# Fitting a nanobody to archaeal adenosylmethionine decarboxylase

A protein surface that mixes oily and charged side chains poses a double problem: a binder has to cover the hydrophobic groups while leaving every charge with either water or a polar partner. The site studied here, on an archaeal adenosylmethionine decarboxylase, was such a surface, with methionine and phenylalanine lying among glutamate and lysine across helices and a loop.

Target sequence: MKIKKLHGLGNHLMLDGYSEAEIHNTMFIENILMGIVKQVKMNAISKPLVINHTADDNLESGITGVIILAESSITIHTYPNKKWFTLDIYSCNEFDIGSAINFLVDKLKVTKYKKQIIMRGEDI

Starting nanobody (VHH) sequence: QVQLVESGGGLVQPGGSLRLSCVDSRSSFRYYYLNWYRQAPGKERELVAALLSDDFTEYADSVKGRFTISRDNAKNTVYLQMRDLKPEDTAVYYCNLESIFPGGDSPWGQGTQVTVSS

The two are predicted to dock like this:
Amino acid sequence: MKIKKLHGLGNHLMLDGYSEAEIHNTMFIENILMGIVKQVKMNAISKPLVINHTADDNLESGITGVIILAESSITIHTYPNKKWFTLDIYSCNEFDIGSAINFLVDKLKVTKYKKQIIMRGEDI
Amino acid sequence: QVQLVESGGGLVQPGGSLRLSCVDSRSSFRYYYLNWYRQAPGKERELVAALLSDDFTEYADSVKGRFTISRDNAKNTVYLQMRDLKPEDTAVYYCNLESIFPGGDSPWGQGTQVTVSS
Repeated sequence: MKIKKLHGLGNHLMLDGYSEAEIHNTMFIENILMGIVKQVKMNAISKPLVINHTADDNLESGITGVIILAESSITIHTYPNKKWFTLDIYSCNEFDIGSAINFLVDKLKVTKYKKQIIMRGEDI
Repeated sequence: QVQLVESGGGLVQPGGSLRLSCVDSRSSFRYYYLNWYRQAPGKERELVAALLSDDFTEYADSVKGRFTISRDNAKNTVYLQMRDLKPEDTAVYYCNLESIFPGGDSPWGQGTQVTVSS
């Protein structure tokens, strides 16, 4: 068994899916970001930044939200006209991925999703 | 040094109901979680209910379906509606604003006693 040196335990959760929630609403997305921070038991070091972007193609219009945590970040991109979102939780600390997914599926009223989990920070 | 003020506690029979209130006339609730905790004698303080918005509530498993947290923005008041009370719900109940920021202000109330006894 070969053990690689770690520079830090860095789990990256990527969650993509369809949502029936109010993903066009900036305050709702701000609440999602604050809620997931509590769910993963971390601390924000910035206010959430949530910006509605209008694209030439309305199918590409939506919200980008970011919240910076002490050793982590959470981002979300929504496409309300597609009922679609992508979300990332990258942390240098361990967090309960299952609880995070359950919270998001519930609060975003997710109907279908795909997840990827990648460990970061292995030596090269 | 006026913080949060809880009220509505008291003595109630098993199966009864109480509504706790918590008033804060000086603060913005933005970037805070609104919490109710309780502490029974000889036990650690435990989270009972949390509210971020009307759609974003959480409850301890022991109170799900019986307790409801809510807020009245016009009165800057947080409520805990407790139904079907049981002896194990006996505790001092505390209101708390929990900052999302490390080292942020997270004020507590003085607590209100709830006693469930026949």

All structures and binding effects described here were computed, and none was measured. Residues are numbered sequentially along each chain, without an antibody numbering scheme. Each design was made from the best one so far, called the incumbent, and compared with it.

## CDR3 and CDR1 along the target's helix and loop

The first design carried I100M in CDR3, where isoleucine had rested against target M34 and A44 and shared a backbone-to-backbone hydrogen bond with A44. The predicted effect on binding was favorable, and this design became the incumbent. Methionine kept the same contacts, while binder L52 lost its contact with target N31. The flexible, unbranched chain may have fitted more comfortably, but the contacts did not explain the gain.

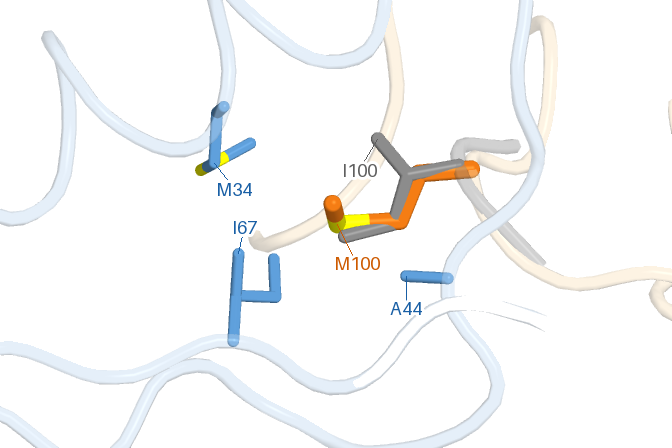
I100M beside target M34, A44 and I67, with the old side chain in gray, the new one in orange and target residues in blue. Dashes in these pictures mark polar contacts in a single prediction; the discussion ignores those that don't recur across predictions.

The next design combined R30N and Y31F in CDR1. Binder R30 had formed a salt bridge with target E30 and a hydrogen bond with target N31. Binder Y31 had hydrogen-bonded to the same glutamate and lain against target M34, K47 and P48. With both changes engineered in, the nanobody was predicted to be a far looser partner. No reliable bound arrangement emerged. Removing two polar links to target E30 was a plausible cause, though neither change could be blamed individually.

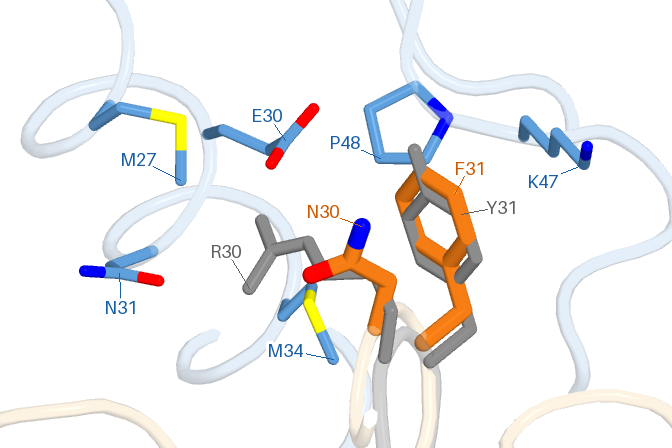
R30N and Y31F with target M27, E30, N31, M34, K47 and P48.

F101Y added a hydroxyl to the CDR3 ring that lay on target loop residues A44, S46 and K47. Given this change, the design was expected to fall short of the incumbent in binding. It could not be placed on the target with confidence, so the reason remained unclear.

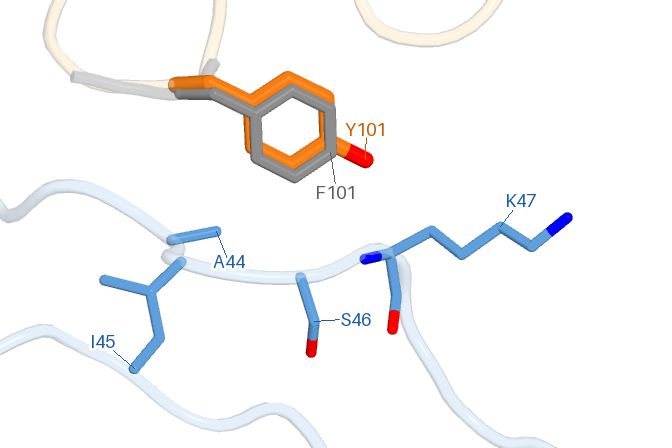
F101Y with target A44, I45, S46 and K47.

Y31D put aspartate in place of the CDR1 tyrosine that bonded to target E30 and covered M34, K47 and P48. The result was a large loss of predicted affinity. No dependable complex was obtained, but aspartate probably left that surface uncovered and brought a negative charge near the target's glutamate.

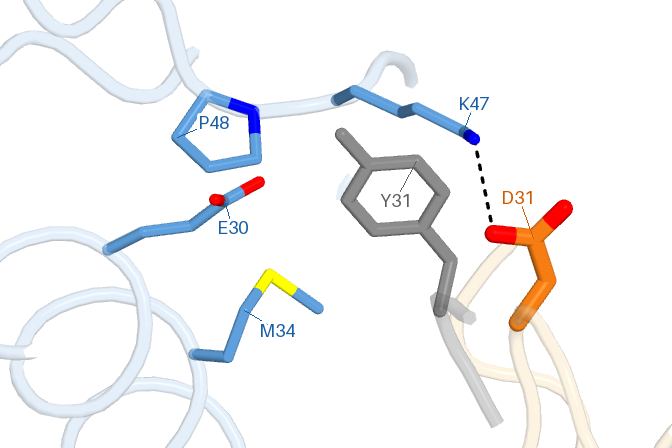
Y31D with target E30, M34, K47 and P48.

Y33V changed another CDR1 tyrosine, which had hydrogen-bonded to the backbone of target M34 and leaned on target K38. Modelled affinity after this change was sharply reduced. The binding geometry was uncertain, although valine could offer no side-chain hydrogen bond and was probably too short to reach the lysine.

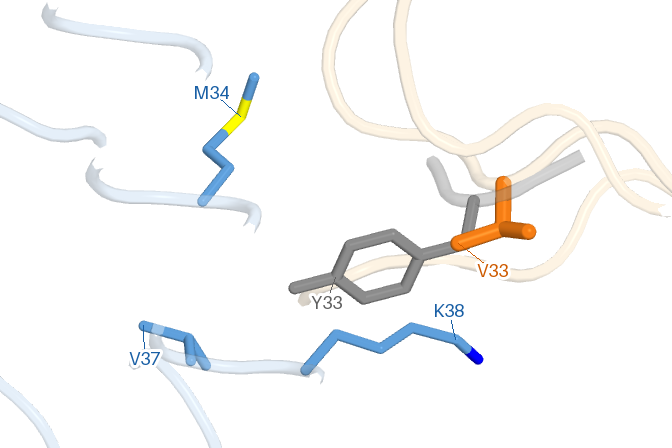
Y33V with target M34, V37 and K38.

Y33A was then paired with S53T, replacing the same tyrosine along with a CDR2 serine that touched target N31. Together, the changes severely compromised predicted affinity, and no convincing complex formed in the model. Losing the tyrosine could have been enough, judging from Y33V, but the threonine's share was unknown.

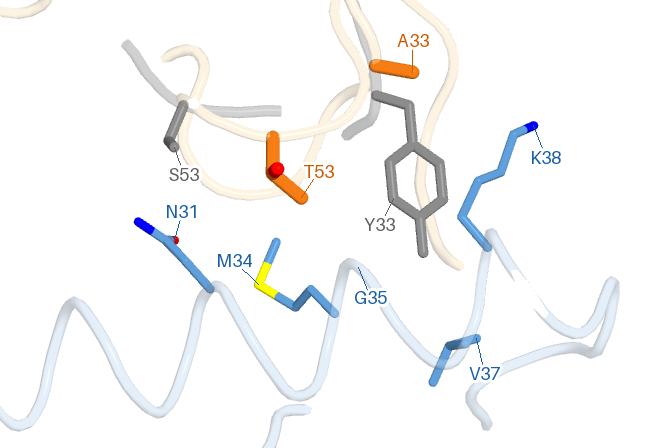
Y33A and S53T with target N31, M34, G35, V37 and K38.

P102G exchanged the CDR3 proline that sat against target N43 and I45 for glycine. The computed effect on binding was favorable, and the incumbent now carried I100M and P102G. Glycine only grazed target N43, while binder Y33 gained a hydrogen bond to the backbone of target K38. Proline restricts backbone angles, so releasing it may have let neighboring residues settle better, at the price of some local contact.

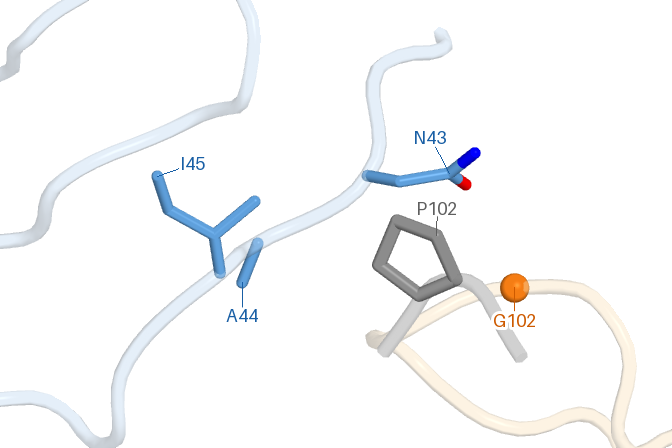
P102G with target N43, A44 and I45.

## CDR2 and the aromatic contacts around the helices

S53G removed the small CDR2 side chain that rested on target N31. With this change built in, the nanobody was predicted to be an essentially unchanged partner, and the incumbent stayed. Glycine scarcely reached target N31. Binder L52 gained contact with target M34, but hydrogen bonds from binder Y31 to target E30 and from binder D55 to target N31 disappeared. These shifts may have offset one another.

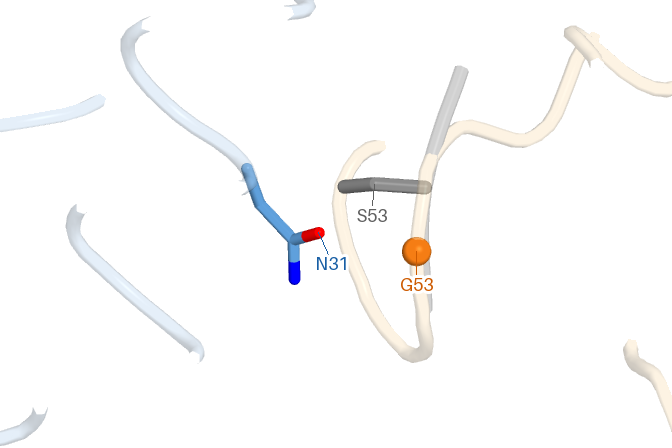
S53G with target N31.

L52V shortened a CDR2 leucine that only brushed target M34, K38, Q39 and F103. Given valine here, the design was expected to roughly equal the incumbent in binding, and it was not kept. Valine settled against target K38, suggesting that this loosely engaged position could accept a smaller hydrophobic group.

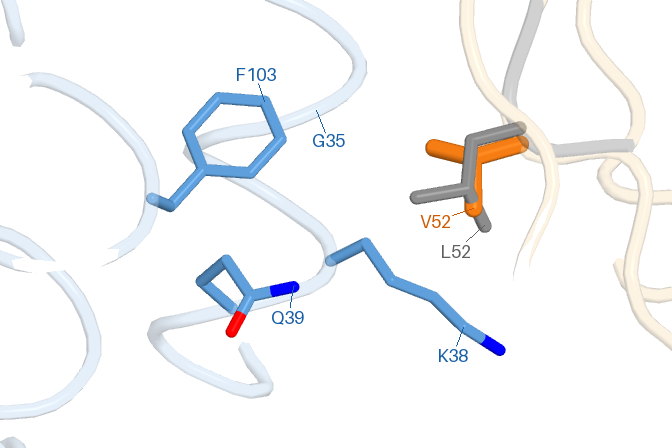
L52V with target G35, K38, Q39 and F103.

L52V was next combined with F101Y, changing both that leucine and the CDR3 ring on target A44, S46 and K47. Predicted affinity came out near parity, so neither change was adopted. Valine again met target K38, tyrosine covered A44 and S46 but no longer K47, and binder M100 reached target I67. Because L52V alone had been neutral, the tyrosine appeared tolerable in this setting, perhaps helped by the glycine now beside it.

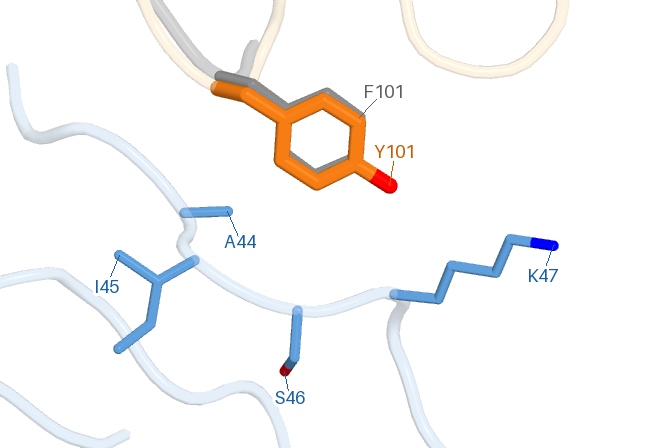
The F101Y change of this pair, with target A44, I45, S46 and K47.

Y31V placed a small hydrophobic residue where the CDR1 tyrosine had bonded to target E30 and spanned M34, K47 and P48. Computed affinity afterward was greatly reduced, and the nanobody found no well-defined position. Since uncharged valine and charged aspartate both fared badly, the missing ring and hydroxyl seemed a better explanation than charge repulsion alone.

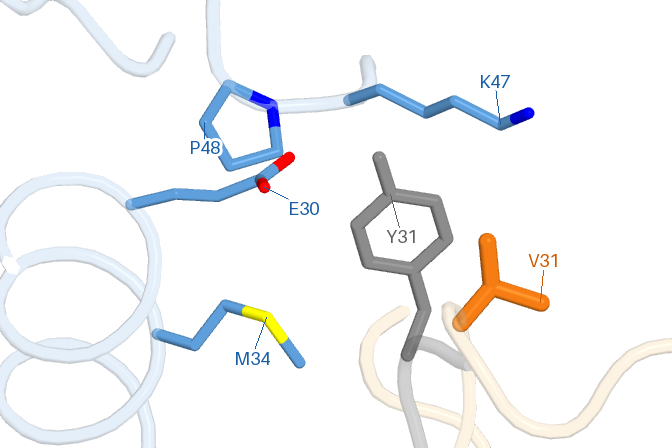
Y31V with target E30, M34, K47 and P48.

Y32Q replaced the adjacent CDR1 tyrosine, which made only glancing contact with target M34. The change spared predicted affinity without improving it, and the incumbent remained. Glutamine had equally little contact, so this position probably contributed little, despite lying between two closely engaged residues.

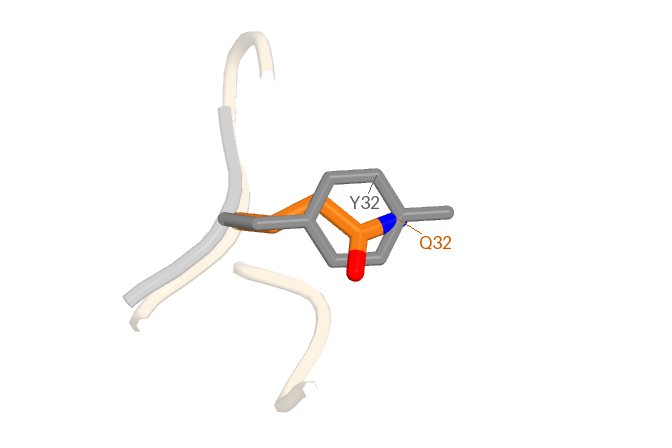
Y32Q, with no target residue near enough to be drawn.

L52R introduced a long, positively charged side chain where the CDR2 leucine had skimmed target M34, K38, Q39 and F103. The predicted effect on binding was strongly unfavorable. No trustworthy complex was available to inspect, but arginine may have crowded the interface or been repelled by target K38, problems that valine would not have posed.

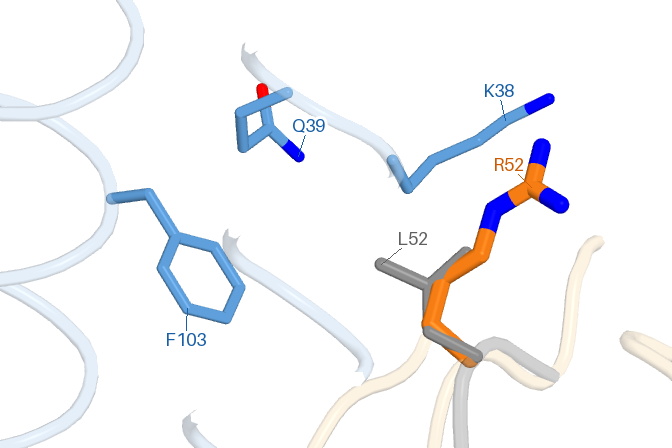
L52R laid onto the earlier design's pose, with target K38, Q39 and F103.

S53E and F56L came together in CDR2. The serine had touched target N31, and the phenylalanine had nestled among the target's helical residues F28, N31, I32, F103 and K107. With the pair engineered in, the nanobody was expected to be a much looser partner. Its placement was unresolved. Leucine may have covered the patch poorly, or glutamate may have been too large or too charged for its spot, and this design could not separate the two.

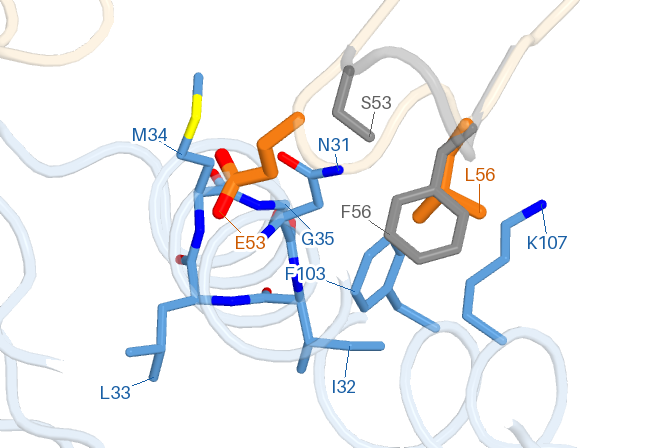
S53E and F56L laid onto the earlier design's pose, with target residues including N31, I32, F103 and K107.

F56Y added a hydroxyl to that same ring between the target's helices. Given this change, the design was expected to bind less well than the incumbent. Tyrosine retained target F103 and K107 but lost F28, N31 and I32. Hydrogen bonds from binder Y33 to the target K38 backbone and from binder D55 to target N31 also vanished. The hydroxyl probably suited this largely hydrophobic patch poorly and displaced the ring.

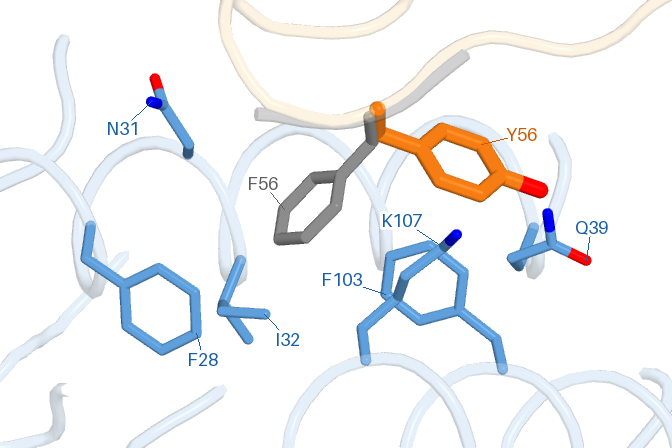
F56Y with target F28, N31, I32, Q39, F103 and K107.

## Around target K38 and the adjoining loop

Y33F took the hydroxyl from the CDR1 tyrosine that lay against target M34 and K38 and hydrogen-bonded to both backbones. This gave a loss of predicted affinity. Phenylalanine kept only the contact with target K38, although binder M100 gained one with target I67. The loss was milder than with valine on an earlier incumbent, suggesting that ring and hydroxyl each contributed.

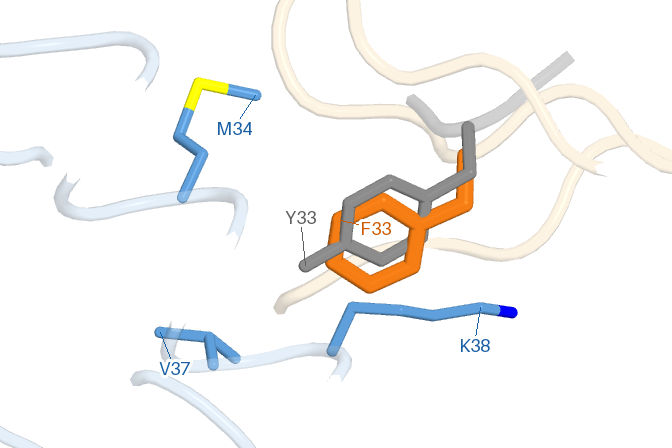
Y33F with target M34, V37 and K38.

E58L was paired with F101Y. The CDR2 glutamate had hardly reached target Q39, while the CDR3 phenylalanine lay on target A44, S46 and K47. Predicted affinity after these changes was improved, and the design became the incumbent. Leucine lay against target G35, K38 and F103, and tyrosine added target I45 to the old ring's contacts. Binder N35 and framework Y37 gained hydrogen bonds to target K38, and framework L47 also pressed against it. In exchange, binder Y31 lost its packing against target M34, binder S53 its packing against target N31, and binder Y33 its bond to the K38 backbone.

Trading a little-used charge for a hydrophobic contact was a plausible source of the gain, since F101Y had not helped before. However, E58L was never tried alone, so the credit belonged to the pair.

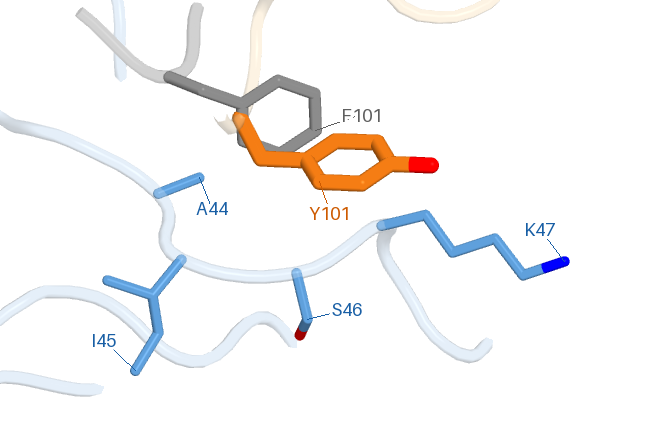
The F101Y change that accompanied E58L, with target A44, I45, S46 and K47.

## The whole interface

The best design overall carried E58L, I100M, F101Y and P102G. It was predicted to bind far better than the starting nanobody, with moderate confidence in its modelled interface.

Final sequence: QVQLVESGGGLVQPGGSLRLSCVDSRSSFRYYYLNWYRQAPGKERELVAALLSDDFTLYADSVKGRFTISRDNAKNTVYLQMRDLKPEDTAVYYCNLESMYGGGDSPWGQGTQVTVSS

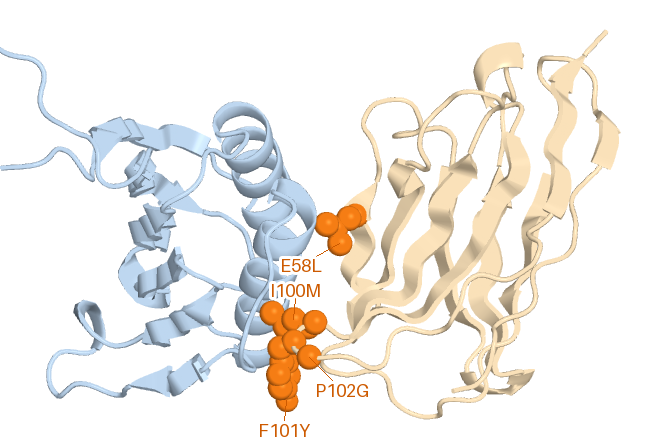
The final complex, with the target in pale blue, the binder in pale orange and side chains that differ from the start as orange spheres.

The predictions favored three aromatic anchors on the binder: tyrosine at 31 to bond with target E30 and cover the loop, tyrosine at 33 to reach the helix backbone, and phenylalanine at 56 for the patch around target F28 and F103. In the final model, binder R30 paired with target E30, and binder N35, Y37 and E98 supplied polar partners for target K38, although none of these four was changed alone.

Around that core, the predictions favored methionine at binder position 100, glycine at 102, and leucine at 58 together with tyrosine at 101. They tolerated glutamine at 32, valine at 52 and glycine at 53. They argued against small replacements for the tyrosines at 31 and 33, removing the hydroxyl at 33, adding one at 56, and placing arginine at 52.